# Mutational analysis of a minibinder against an Oxalobacteraceae protein

The target is a carboxypeptidase regulatory-like domain-containing protein from Oxalobacteraceae.

Target sequence: MQIPVAGAAPSEVTSGQATYISGGVGSDEAAEMKSMASRYALEVVSVVKTEPREEYTADFRILIRDKTGKTVVDAVSEGPFFLANLPDGSYQVEAIQNDLRKLQRVLIKKGTHQRLVFVWPR

Starting binder sequence: MIIKIKKGNKKIIIYEKGGIVYIEKEYIDDDDPEDYIRYIDINVSNFDSDEEIIETVKEFVKELLA

All structures and binding outcomes here are computed, and none is measured.

## Candidate 1

With Pro33 to Lys, Tyr36 to Asp, Ile40 to Lys and Asn43 to Leu, the binder is expected to bind far less tightly than the starting design. In that design, Tyr36 and Ile40 on binder strand 4 rest against target Gln104 and Gln114, respectively, while the other two residues only graze the target. The mutant cannot be placed reliably. Replacing packed side chains with charged ones is a plausible cause, and the starting design remains the current lead.

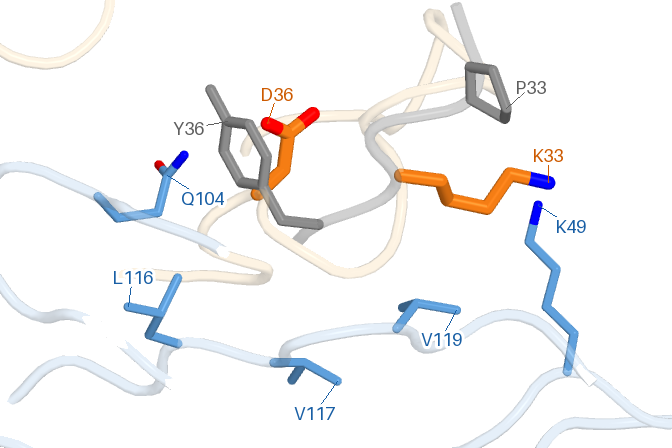
Tyr36 to Asp and Pro33 to Lys are overlaid on the earlier pose near target Lys49 and Gln104, with old side chains gray, new ones orange and target residues blue. Dashes in these pictures mark polar contacts in a single prediction; the text goes by what most predictions agree on, which may be fewer bonds.

## Candidate 2

As a result of Tyr36 to Leu and Arg38 to Ile, both on strand 4, predicted affinity increases. Leu36 keeps the contact with target Gln104 and also reaches Leu116 and Phe118. Ile38 gives up arginine's hydrogen bonds to target Gln104, Gln114 and the Arg105 backbone, and lies against Gln104, Gln114 and Leu116. Binder Glu63 also gains a salt bridge to target Arg105. Aliphatic side chains seem to suit the hydrophobic patch around target Leu116, and both mutations are carried forward.

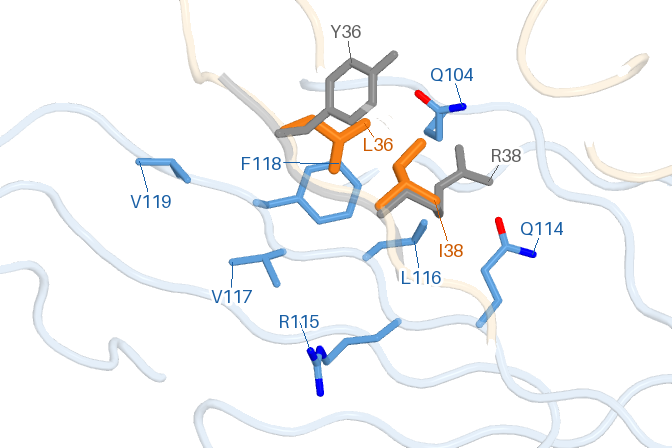
Arg38 to Ile and Tyr36 to Leu are shown with target Gln104, Gln114, Leu116 and Phe118.

## Candidate 3

In this model, Tyr39 to Glu, Thr56 to Gln and Ala66 to Leu appear to leave the binder far worse at binding the target. In the current lead, Tyr39 pairs its backbone with target Arg115 and covers Arg115 and Val117. Helical Thr56 meets target Lys109, and terminal Ala66 grazes target Arg105. Although glutamate could in principle attract Arg115, no dependable complex emerges, so the cause is unresolved. The candidate is dropped.

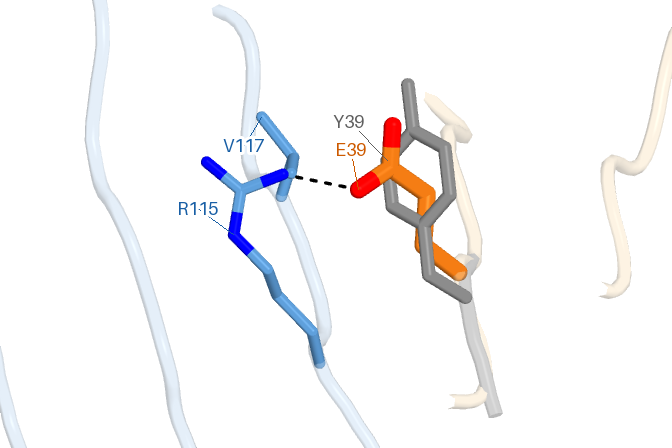
Tyr39 to Glu is shown with target Arg115 and Val117.

## Candidate 4

Leu36 to Glu, Ile38 to Asn, Tyr39 to Ile and Asp41 to Lys, within the binding strand, are predicted to disfavor binding. Glu36 retains target Gln104 but loses Leu116 and Phe118, and Asn38 hydrogen-bonds to target Gln114 but leaves Gln104 and Leu116. Positions 39 and 41 keep their backbone pairing, whereas binder Asp35 loses its backbone bond to target Val119. Uncovering the hydrophobic patch probably contributes, and the current lead stands.

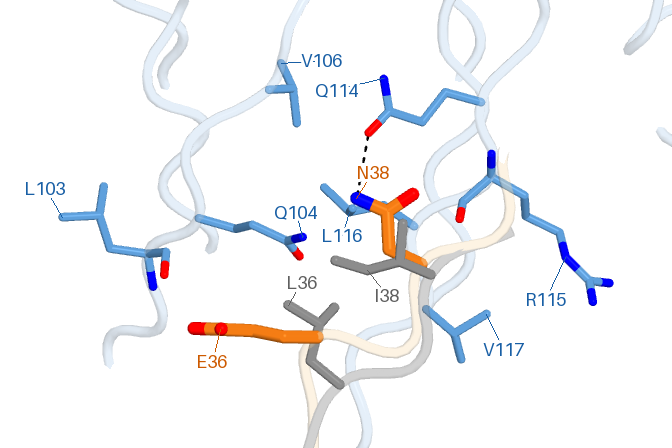
Ile38 to Asn and Leu36 to Glu are shown with target Gln104, Gln114 and Leu116.

## Candidate 5

The affinity prediction for Asp41 to Gln, Asn46 to Glu and Glu63 to Thr is an improvement over the current lead. Gln41 preserves the backbone bond to target His113, while loop residue Glu46 touches target Gly111 without asparagine's hydrogen bond. On the helix, Thr63 gives up the salt bridge to target Arg105 and sits against Arg105 and Val106. New hydrogen bonds join the backbones of binder Asn43 and target Gly111, and link binder Thr56 to target Lys109. The extended strand pairing may explain the gain, and all three mutations are kept.

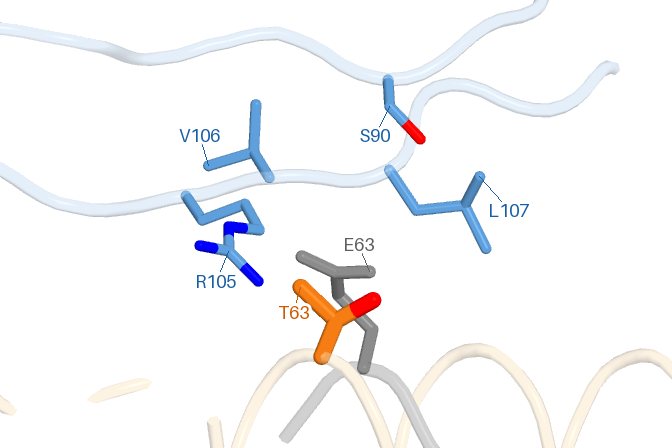
Glu63 to Thr is shown with target Arg105, Val106 and Leu107.

## Candidate 6

With Tyr39 to Ile and Phe60 to Ile, the binder is expected to bind less tightly. Ile39 stays paired with target Arg115 but no longer reaches Val117, which binder Ile37 now contacts. On the helix, Ile60 retains target Leu107 but loses Thr112, as does binder Phe47. Reduced aromatic packing around Thr112 is a possible cause, although neither mutation is isolated. The current lead is unchanged.

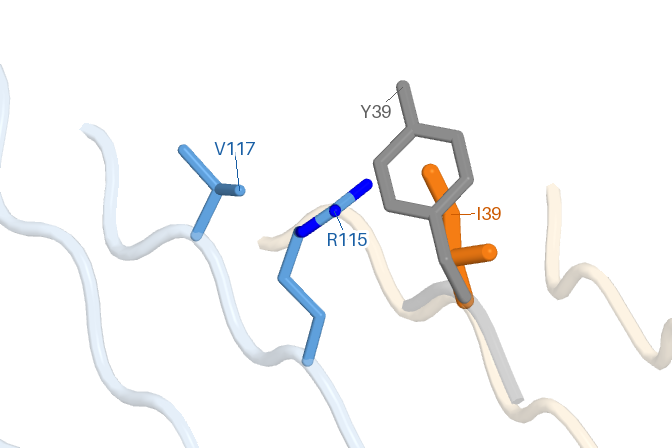
Tyr39 to Ile is shown with target Arg115 and Val117.

## Candidate 7

As a result of Ile38 to Ser and Phe60 to Trp, predicted affinity decreases sharply. The small, polar Ser38 loses isoleucine's hold on target Gln104 and Leu116. Trp60 keeps target Leu107 but exchanges Thr112 for Val106 and Gln114. Binder Leu36 also leaves Gln104 and Leu116, and binder Asp35 unpairs from target Val119, while the preceding binder loop gains contacts. This pattern suggests a shifted strand, and neither mutation is kept.

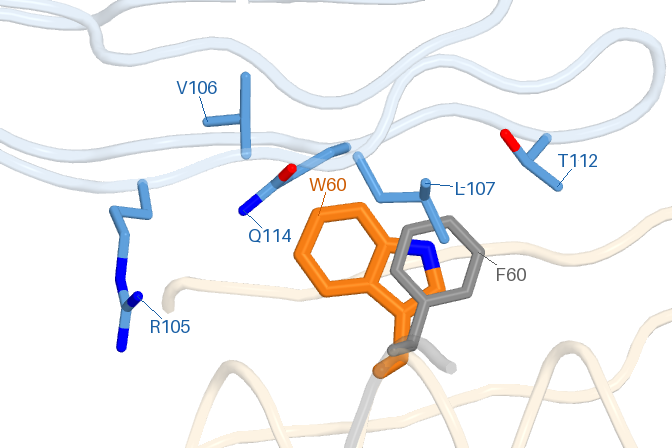
Phe60 to Trp is shown with target Val106, Leu107, Thr112 and Gln114.

## Candidate 8

In this model, Asp35 to Glu, Leu36 to Tyr and Thr63 to Ala appear to make the design a much poorer binder. Glu35 moves its salt bridge from target Lys102 to Lys49 and loses the backbone bond to Val119. Tyr36 still covers target Leu116 and Phe118 and adds a hydrogen bond to Gln104, but Ala63 falls short of target Arg105 and Val106. Weaker anchoring of both strand and helix may account for the decline. The candidate is discarded.

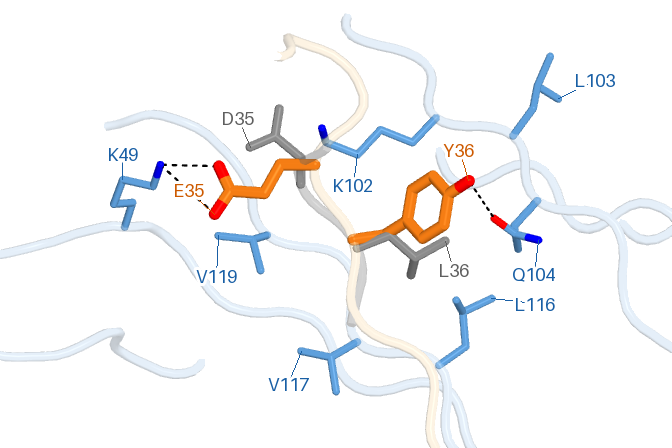
Leu36 to Tyr and Asp35 to Glu are shown with target Lys49, Lys102, Gln104 and Val119.

## Candidate 9

Lys7 to Glu, Glu34 to Ala, Tyr39 to Ile and Ala66 to Gln are together predicted to favor binding. Position 7, on strand 1, makes no lasting target contact. Loop residue Ala34 now touches target Trp120, and Gln66 adds a backbone hydrogen bond with target Arg105. Binder Asp32 and Asp35 gain salt bridges to target Lys102 and Lys49, respectively.

Ile39 keeps only its backbone bond to target Arg115. Since it also occurs in candidates 4 and 6, it may be tolerated rather than beneficial. All four mutations enter the current lead.

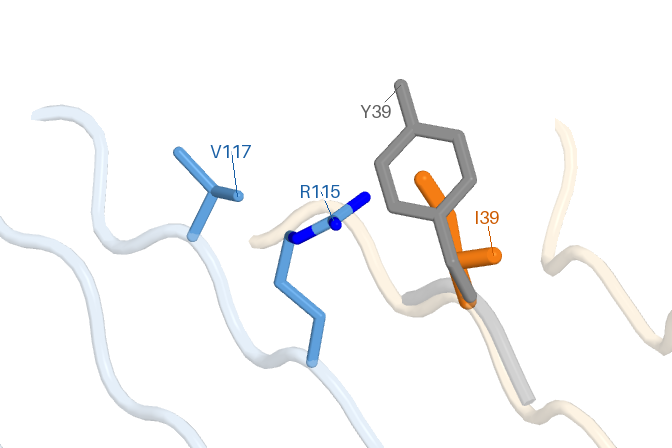
Tyr39 to Ile is drawn beside target Arg115 and Val117.

## Candidate 10

For Lys25 to Tyr, Pro33 to Glu and Asp48 to Lys, computed affinity improves on the current lead. Tyr25 on strand 3 only brushes target Gln104, and loop position 48 stays off the interface. Glu33 trades proline's contact with target Leu100 for a salt bridge to target Lys49, which binder Asp29 also engages. This charge pairing may outweigh the contacts lost nearby, including binder Asp32 with target Lys102 and binder Ala34 with target Trp120. All three mutations are carried forward.

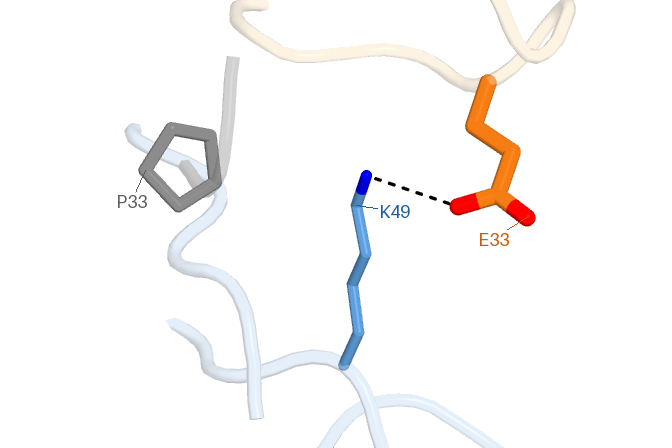
Pro33 to Glu is shown near target Lys49, with the old binder overlaid on the new pose.

## Candidate 11

With Gly19 to Asp and Gln41 to Glu, the binder is expected to bind about as tightly as before. Loop position 19 has no persistent target contact in either form. Position 41 holds target His113 through its backbone, which probably explains why the added charge matters little. Neither mutation is adopted.

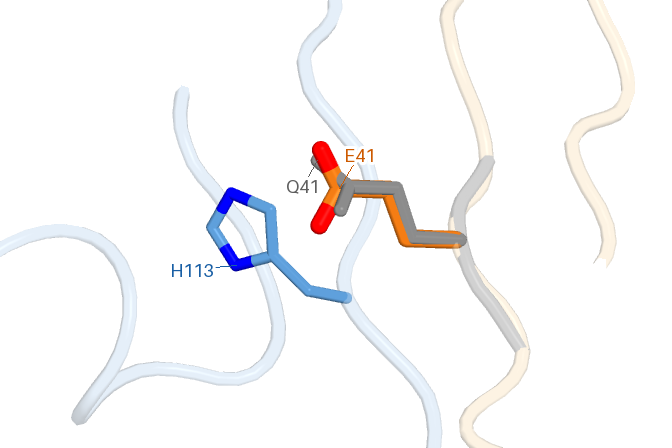
Gln41 to Glu is shown with target His113.

## Candidate 12

As a result of Ile37 to Tyr, Ile38 to Tyr and Leu64 to Ser, modelled affinity falls steeply. Tyr37 keeps its backbone bond to target Val117 but shifts its packing to Val119. Tyr38 adds contact with target Val106 and a hydrogen bond to Gln114, and helical Ser64 forms a backbone hydrogen bond with target Gln104. These added contacts do not explain the loss. The current lead is retained.

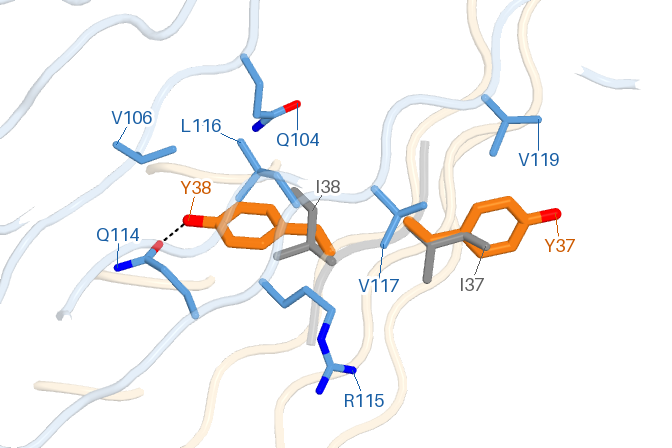
Ile38 to Tyr and Ile37 to Tyr are shown with target Val106, Gln114, Val117 and Val119.

## Candidate 13

In this model, Leu36 to Phe, Glu59 to Tyr and Phe60 to Tyr appear to leave the binder worse at binding the target. Phe36 reaches further, onto target Leu116 and Val117, and Tyr60 hydrogen-bonds to target Thr112 and the Leu107 backbone. However, Tyr59 exchanges a salt bridge to target Lys109 for contact with Leu107, and binder Thr56, Thr63 and Gln66 each lose an interaction. A less well seated helix is one possible reading, and the candidate is dropped.

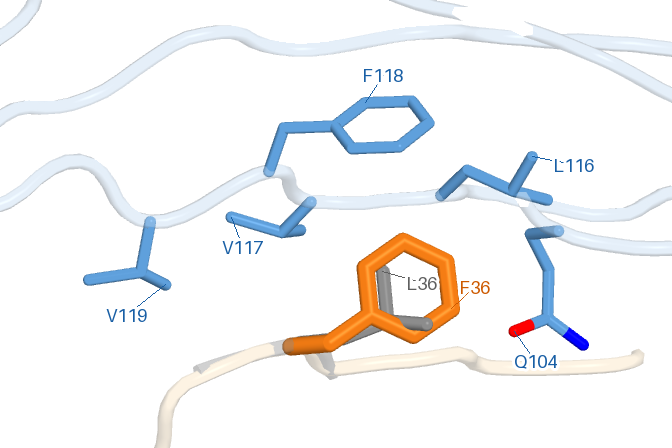
Leu36 to Phe is shown with target Gln104, Leu116, Val117 and Phe118.

## Candidate 14

Leu36 to Phe, Ile37 to Val and Phe60 to Trp, within the binding region, are predicted to strongly disfavor binding. Phe36 here touches only target Phe118, and the shorter Val37 keeps its backbone bond to target Val117 without the packing. Trp60 again leaves target Thr112 for Val106 and Gln114. The parallel with candidate 7 suggests that tryptophan is too bulky here, though it is never tested alone. The current lead stands.

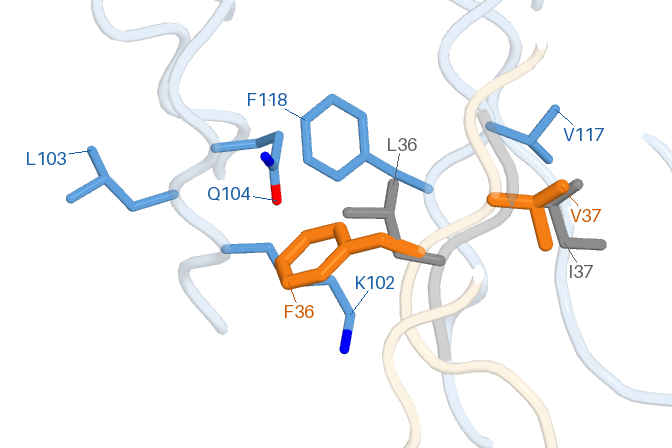
Leu36 to Phe and Ile37 to Val are shown with target Gln104, Val117 and Phe118.

## Candidate 15

For Ala34 to Ser, Ile42 to Val and Phe47 to Met, predicted affinity shows little departure from the current lead. Ser34 remains peripheral, and Val42 preserves the strand's contact with target Thr112. In the following loop, Met47 keeps target Gly111 and swaps Thr112 for Lys109. Binder Thr56 and Glu59 lose their polar bonds to Lys109, so those bonds may be dispensable or offset by the methionine. None of the mutations is kept.

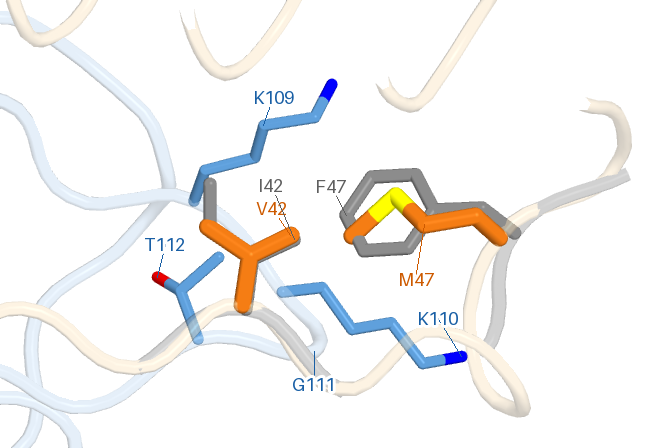
Phe47 to Met and Ile42 to Val are shown with target Lys109, Gly111 and Thr112.

## Candidate 16

With Asp35 to Trp, Leu36 to Ile, Gln41 to Ser and Phe60 to His, the binder is expected to bind less tightly. Positions 35 and 41 keep their backbone pairing, but Trp35 cannot form the salt bridge to target Lys102, and binder Asp29 loses its bridge to target Lys49. Ile36 leaves target Gln104, while His60 hydrogen-bonds to the target Leu107 backbone but loses Thr112. Reduced charge pairing and packing may both contribute, and the candidate is set aside.

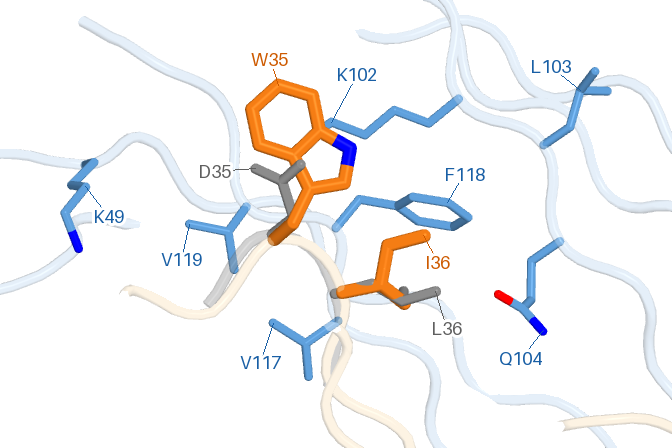
Asp35 to Trp and Leu36 to Ile are shown with target Lys49, Lys102, Gln104 and Phe118.

## Final design and target preferences

Candidate 10, which also carries the mutations of candidates 2, 5 and 9, is the best design overall. It is predicted to bind far better than the starting design, with a confidently modelled interface.

Final binder sequence: MIIKIKEGNKKIIIYEKGGIVYIEYEYIDDDDEADLIIIIQINVSEFKSDEEIIETVKEFVKTLLQ

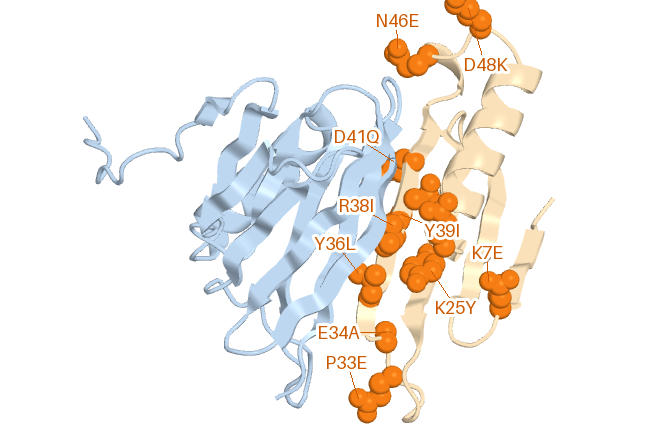
The final complex is shown with the target pale blue, the binder pale orange and the side chains that differ from the start as orange spheres.

The predictions favor a binder that extends the target's sheet. Binder positions 35, 37, 39, 41 and 43 pair through their backbones with target Val119, Val117, Arg115, His113 and Gly111, respectively, and positions 39 and 41 accept more than one kind of side chain. Aliphatic Leu36 and Ile38 cover target Gln104, Leu116 and Phe118, supported by isoleucines at binder positions 37, 40 and 42. Acidic residues at binder positions 29, 33 and 35 complement target Lys49 and Lys102. On the binder helix, the models favor Phe60 against target Leu107 and Thr112, and Thr63 against target Arg105 and Val106.

Because the mutations come in groups, the changes to avoid are inferences. They are charged or small polar residues at binder positions 36 and 38, aromatic rings at 36 to 38, and replacements for Asp35 or Phe60. Extra hydrogen bonds do not reliably raise predicted affinity, and the favored designs combine continuous backbone pairing with compact hydrophobic side chains.